Client: The target is a peptidase A2 domain-containing protein from Sphingomonadaceae.

Target sequence: MATFGPNFPCLLALSLAAPQAGLAQSTAPPPVRPTIINSSADLAMRMTVPVTIDGSGPYQFVVDTGADRSVISRELADRLGLAPAGEATLQSMAGVERVPTVTVKRLGVAGLIIPHIDAPALAEENLGAQGLLGIDSLQNRRIIMNFSAQTLTIAEPGVREPVDPDTIVVTARSRYGQLVLVDAQIDGVPVTVIIDSGAQNTIGNPALRALLMKRHRKMTFISTYLIDVTGGHLAADVAMVSKVRIGGINLRQVVVAFADAHPFQRFGLQNRPAMLLGINTLRSFRRVSVDFAQRKVRFLLPGDV

Starting binder: KEKDLSPEVQLMSTPDPDDKKQKIYFVGFDDKLYAVTLPKIKNVKITLKEDPEKNTYELEIKSGDKSVTLKLKRKK

Backbone model:
């Protein structure tokens, strides 16, 4: 279970978290000519698709390549009168919890009907959506995240994308239904990377944090916490990783939240540098295609966008 | 045929103990990590400006037609 909901809007109350004391100039400024250098960015948002539940809908579900089970909001399940189906053990970012489930007789998505799912029912506040489509609904499918068009497509495995010379293909291994990229590294050290379309933020494990601290003694971290789909809190430290290499691509200035997240233990990665690559990083590409059947991830590089 | 992907300014958002706020993280032009606490607002666009003579960043935060500007000291 590898998703965190989007951050929730609040009333205007601004505070500055300048990491340094307000001192006079601590580094030499650029040459005397006054120059204002600009850059802008939007917050990344998880991608949704329309889903029907027992013929009702459509409802907006986050497509979550990092979740083993599809989930429905408790509020939607109650509104539809879905029958209780007992409890299930849910593995989330913060840990393991027993949660109530409901029966979905027919889940409709991308022109397909998935029969009979006993879906965990969780608070919509923590999900940030009416539901999540997990691996149980996505297996043997191809997920195409087109960030330039802001669309997500669920397609048959092996459907050819247009050939593009700016596409980098990375072979992966399957572990617990998720694809683990085998050709990633930081500072020449192999790093296990898992694509997590259900995570807004990229999350690194403590082993990766330790590697970076050993190699970059002046690296700074900002303490925070994350909230998972069950409302559980997970302590985290945010830092910038200057370069992450995936296949033949060097990603620069990657912002990572480091946490001892439960999926790393579940995947046997607690003692190896690892990260869950979330939407805030994935949107640096024009398109990311995850093919569960072929065990390949395809990255289409941006042009001059 | 190695390629460098230098994305636009990366943003991350995490919760704040005040459920009406959020923490926003960005990388400055000095390749250092900064954070600010903002109200939770939708469709946030952040424009980062550097004033090298004053050793400050100006952070313009927009949502729709509303905006606010903050001044931050650069890390040494």

All structures and effects on binding here are a model's predictions, not measurements.

What does the binder do with lysine in place of Glu2 and alanine in place of Ile46?

Consultant: Glu2 forms a salt bridge with target Arg245, and Ile46 pairs backbones with target Ala41. Predicted affinity is about unchanged, and neither swap stays. Both interactions disappear as the binder shifts, so they seem dispensable or offset by new contacts.

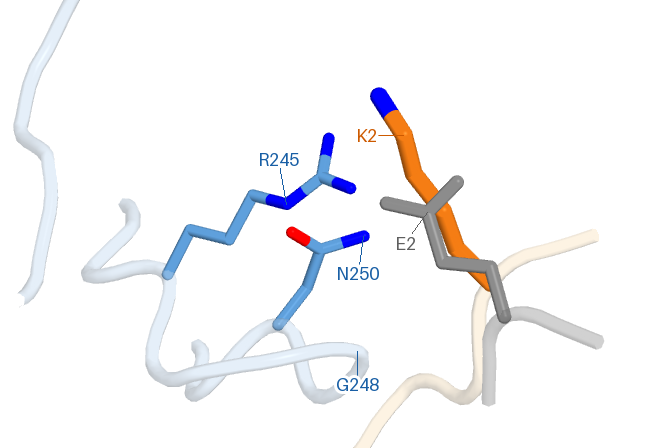
Lysine (orange) in place of Glu2 (gray), with target Arg245, Gly248 and Asn250 (blue). Throughout, dashed lines are the polar contacts of just the one model drawn; only those that persist from model to model count as bonds in the text.

Client: And tyrosine in place of Leu11, with leucine in place of Phe29?

Consultant: Leu11 rests against target residues 41–43, and Phe29 against 37–39. Predicted affinity falls sharply. Tyr11 moves to target Met45 and Arg283, Leu29 finds no lasting partner, and backbone pairing with target Ala41 and Leu43 breaks, which may explain the loss.

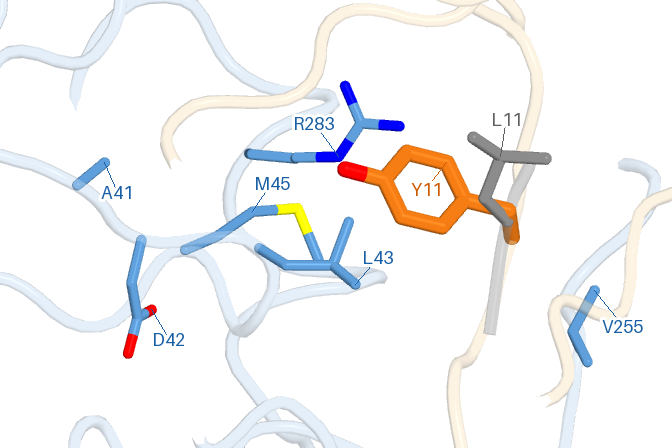
Tyrosine in place of Leu11, with target Leu43, Met45 and Arg283.

Client: What about valine in place of Ile46 and tryptophan in place of Pro52?

Consultant: Ile46 bonds to target Ala41's backbone, while Pro52 grazes target Thr35. The step is predicted to be harmless, but isn't kept. Val46 preserves its bond, and Trp52 lies against target Arg33 and Thr35 without evident benefit.

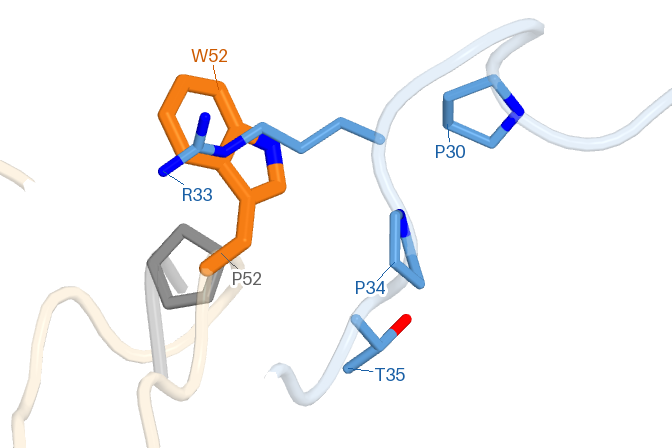
Tryptophan in place of Pro52, with target Arg33 and Thr35.

Client: Glycine in place of Asp31 and alanine in place of Lys40?

Consultant: Asp31 hydrogen-bonds to target Gln253; Lys40 has no consistent target contact. The modelled interface deteriorates. Gly31 loses the bond and may loosen its loop, though Ala40 could contribute.

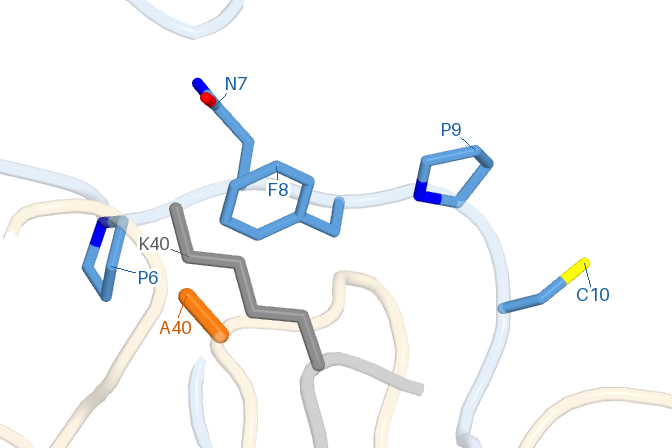
Alanine in place of Lys40, with target Asn7, Phe8 and Pro9.

Client: How about isoleucine in place of Ser13 and alanine in place of Gly28?

Consultant: Ser13 touches target Leu43 and bonds through its backbone to target Asn201; Gly28 skims target Gln253. Predicted affinity rises, making this the best design so far. Ile13 keeps the backbone bond, and Ala28 meets target Met240. Added nonpolar packing or better strand formation could be responsible.

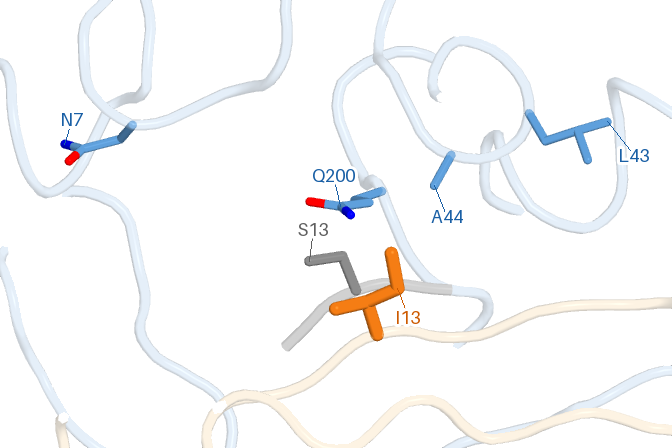
Isoleucine in place of Ser13, with target Leu43, Ala44 and Gln200.

Client: From there, glutamate in place of Gln10 and isoleucine in place of Val44?

Consultant: Gln10 touches target Gln253 and hydrogen-bonds to target Ser284; Val44 meets target Pro9. Predicted affinity holds roughly level, and neither is adopted. Glu10 retains the hydrogen bond, perhaps explaining the tolerance, while Ile44 brushes target residues 39–41.

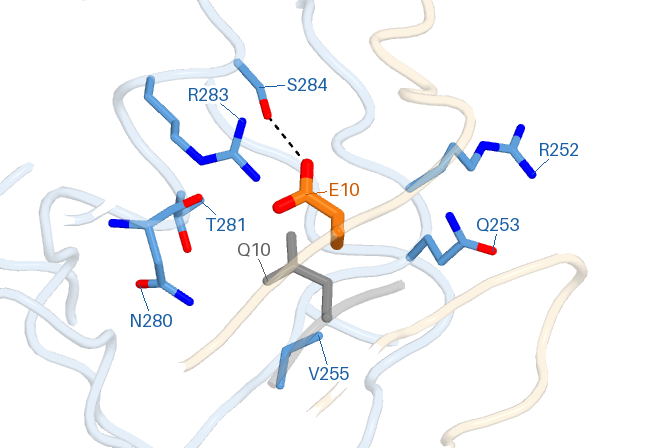
Glutamate in place of Gln10, with target Gln253 and Ser284.

Client: Arginine in place of Lys3 and glycine in place of Ala28?

Consultant: Lys3 forms a salt bridge with target Asp166 and pairs backbones with target Gly248 and Asn250; Ala28 touches target Met240. This is a much poorer predicted binder. Arg3 keeps lysine's contacts, whereas Gly28 loses the methionine. That points toward the missing methyl group, without clearing arginine.

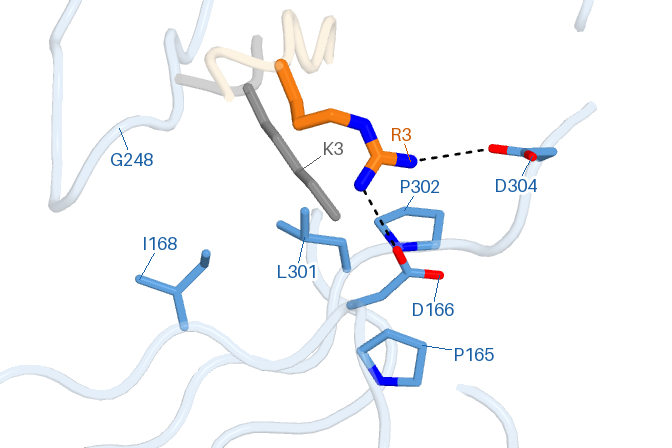
Arginine in place of Lys3, with target Asp166, Gly248 and Leu301.

Client: What of isoleucine in place of Leu11, threonine in place of Val36 and histidine in place of Lys71?

Consultant: Leu11's backbone now bonds to target Asn280; the others lack stable target contacts. Predicted affinity is higher, so all three carry forward. Ile11 only grazes target Leu43 and Asn280, and the others remain unengaged, so the contacts don't explain the gain.

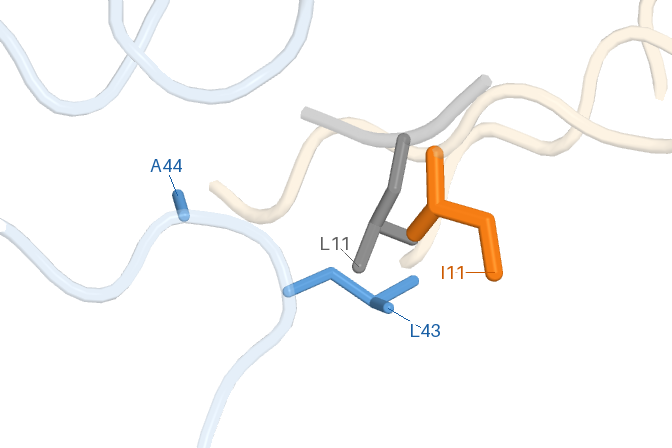
Isoleucine in place of Leu11, with target Leu43 and Ala44.

Client: Next, glutamine in place of Leu5, tyrosine in place of Phe29 and serine in place of Thr69?

Consultant: Leu5 nestles among target Leu251, Phe285, Leu301 and Pro302; the other two have no firm target partner here. Predicted affinity falls steeply. Gln5 keeps the backbone pairing but puts a polar amide in a greasy pocket, the likeliest cost. Tyr29 just reaches target Gln253.

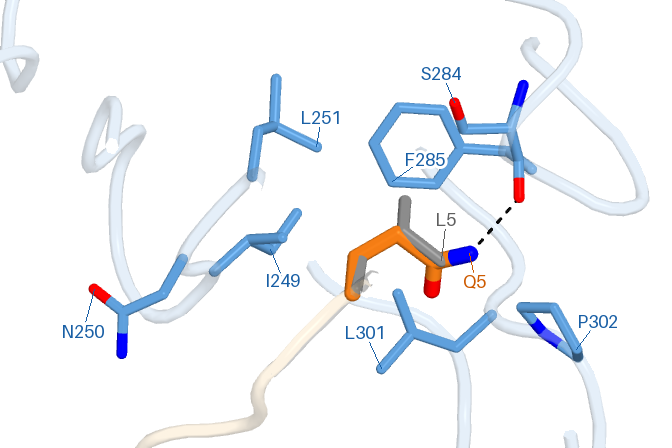
Glutamine in place of Leu5, with target Leu251, Phe285 and Pro302.

Client: Tyrosine in place of Met12 and methionine in place of Ala28?

Consultant: Met12 sits against target Asn201, Val238, Val255, Val256 and Ala257, and Ala28 against target Met240. The pair is predicted to be very harmful. No reliable binding arrangement emerges, so crowding by the larger side chains is only a guess.

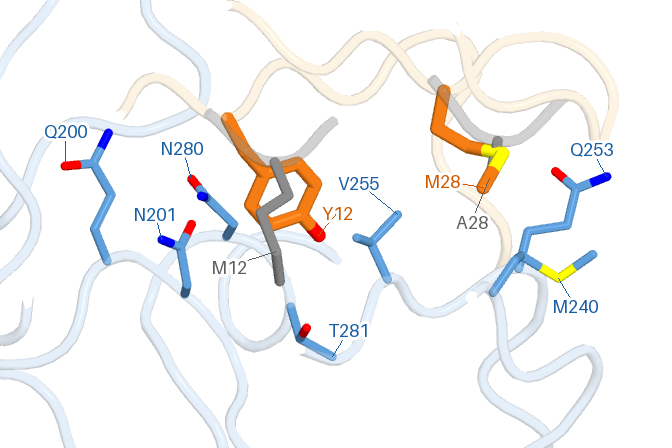
Tyrosine in place of Met12 and methionine in place of Ala28, with target Asn201, Met240 and Val255.

Client: And tyrosine in place of Lys3, with methionine in place of Ser6?

Consultant: Lys3 touches target Leu301 and pairs backbones with target Gly248 and Asn250; Ser6 meets target Arg252. The modelled interface improves, and both join the best design so far. Keeping those contacts, Tyr3 adds target Ile168 and Met6 adds target Gln253. Broader packing by either may help.

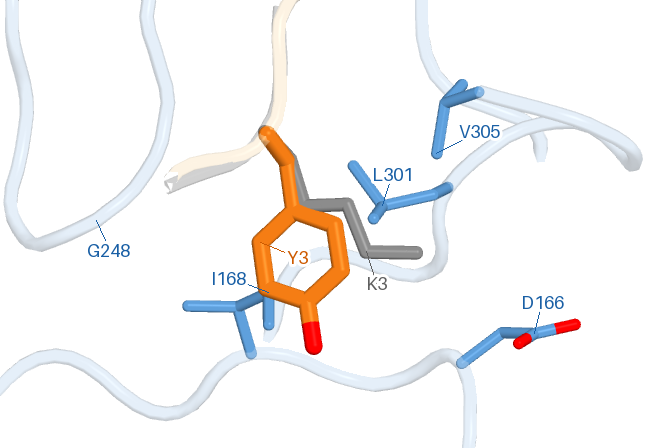
Tyrosine in place of Lys3, with target Ile168 and Leu301.

Client: Arginine in place of Tyr3, isoleucine in place of Pro15 and glutamate in place of Lys54?

Consultant: Tyr3 contacts target Ile168 and Leu301, Pro15 lies on target Tyr225 and Ile227, and Lys54 is unengaged. Predicted affinity is lower. Arg3 trades target Ile168 for a salt bridge with target Asp166, and Ile15 adds backbone pairing with target Tyr225. These gains may not repay losing aromatic packing or proline's rigidity.

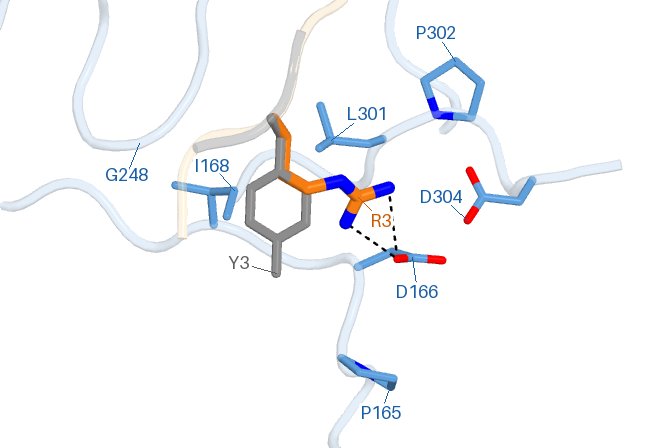
Arginine in place of Tyr3, with target Asp166, Ile168 and Leu301.

Client: What about histidine in place of Tyr34, tryptophan in place of Ala35 and tyrosine in place of Val44?

Consultant: Tyr34 has no regular target partner, Ala35 brushes target Ile222, and Val44 skims target Asn38. The modelled interface deteriorates badly. Trp35 leans on target Ile222, but binder Gln10 loses its bond to target Ser284. The added bulk may disturb the binder's fold or seating.

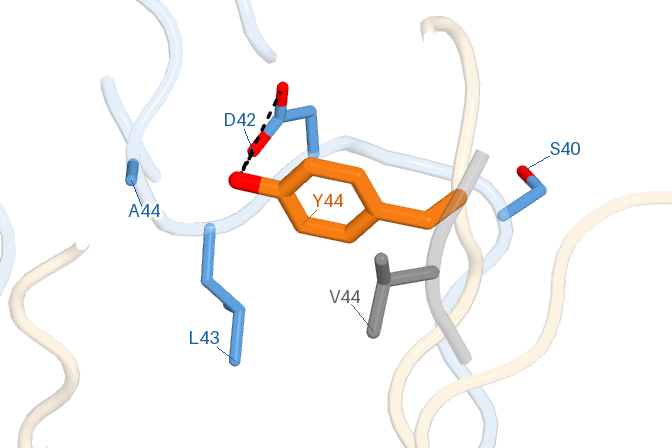
Tyrosine in place of Val44, with target Ser40 and Leu43.

Client: Glutamine in place of Val44, tryptophan in place of Asn55 and valine in place of Lys73?

Consultant: Of these loop residues, only Val44 reaches the target, faintly, at Asn38. Predicted affinity is far lower. Gln44 meets target Pro9 and the others gain nothing lasting, leaving the loss unexplained.

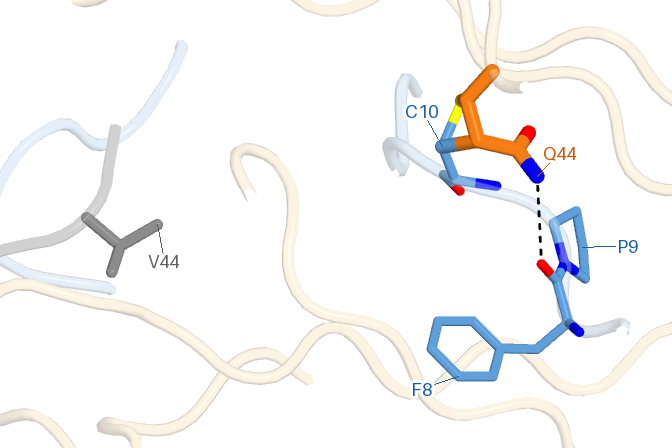
Glutamine in place of Val44, with target Phe8, Pro9 and Cys10, the old binder overlaid on the new pose.

Client: How about tyrosine in place of Phe26, proline in place of Ala35 and isoleucine in place of Asn55?

Consultant: Phe26 covers target Ile222 and Val238, Ala35 grazes that isoleucine, and Asn55 is unengaged. The step is predicted to be harmful. Tyr26 loses the valine contact, and Pro35 may distort its strand, since proline lacks a backbone hydrogen-bond donor.

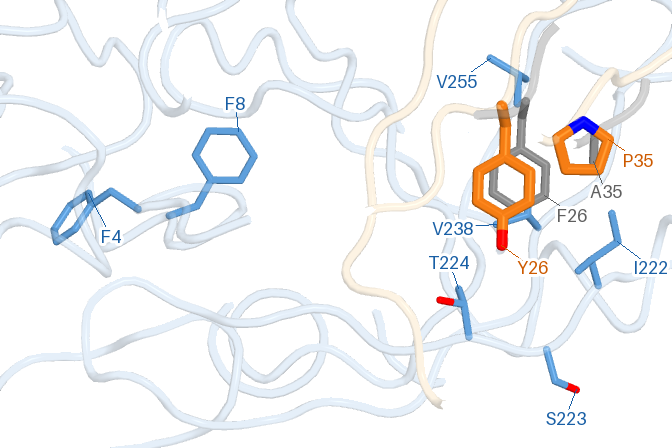
Tyrosine in place of Phe26 and proline in place of Ala35, with target Ile222 and Val238.

Client: Proline in place of Asp31, valine in place of Leu33 and alanine in place of Val44?

Consultant: Asp31 forms a salt bridge with target Arg252 and bonds to target Gln253. Leu33 touches target Ala239, Met240 and Val255, and Val44 skims target Asn38. Predicted affinity falls a long way. Pro31 loses both polar links, and the shorter Val33 retains only the methionine; either could be costly.

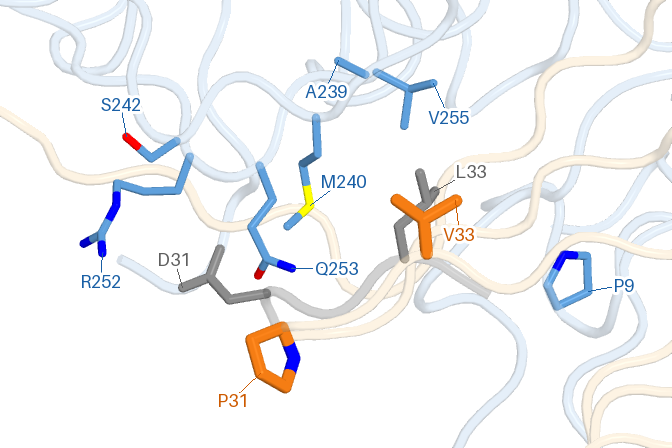
Proline in place of Asp31 and valine in place of Leu33, with target Met240, Arg252 and Val255.

Client: And glutamate in place of Met6, with histidine in place of Leu48?

Consultant: Met6 lies along target Arg252 and Gln253; Leu48 touches target Ile37 and pairs backbones with target Thr35. The result is a poorer predicted binder. Glu6 loses the glutamine contact, His48 loses the pairing, and binder Asp4 loses its salt bridge to target Arg252, all plausible contributors.

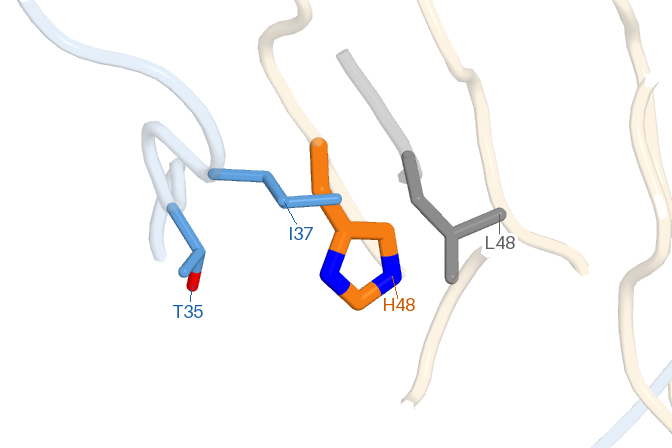
Histidine in place of Leu48, with target Thr35 and Ile37.

Client: Which design comes out best?

Consultant: The one carrying Tyr3, Met6, Ile11, Ile13, Ala28, Thr36 and His71, a far better predicted binder than the start: KEYDLMPEVQIMITPDPDDKKQKIYFVAFDDKLYATTLPKIKNVKITLKEDPEKNTYELEIKSGDKSVTLHLKRKK

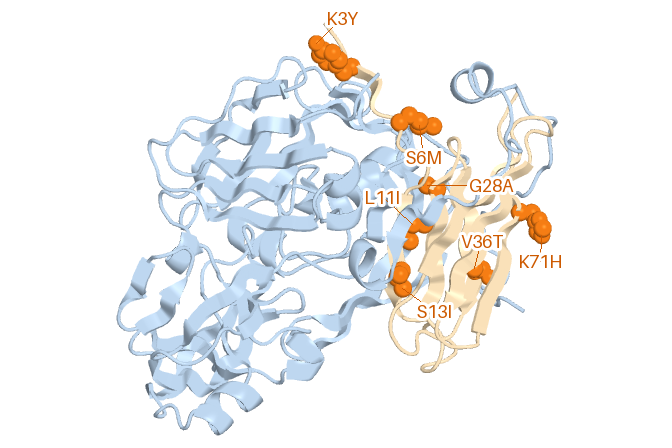
The final complex, with the target pale blue, the binder pale orange and changed side chains as orange spheres.

Client: What does this target want from a binder?

Consultant: The predictions favor backbone pairing from binder positions 3 and 5 to target Gly248, Asn250 and Arg252, and from 46 and 48 to target Ile37 and Thr35. They also favor largely nonpolar binder side chains: aromatics at 3 and 26, leucines at 5, 33 and 48, methionines at 6 and 12, and a small alanine at 28 against target Met240. Binder Asp4 and Asp31 complement target Arg252.

Swaps come in groups, so individual lessons are inferences. Still, the predictions argue against a polar residue at 5, arginine at 3, tyrosine at 11, glycine at 28, enlarging 12 and 28 together, replacing Asp31 with glycine or proline, shortening Leu33, and tryptophan or proline at 35.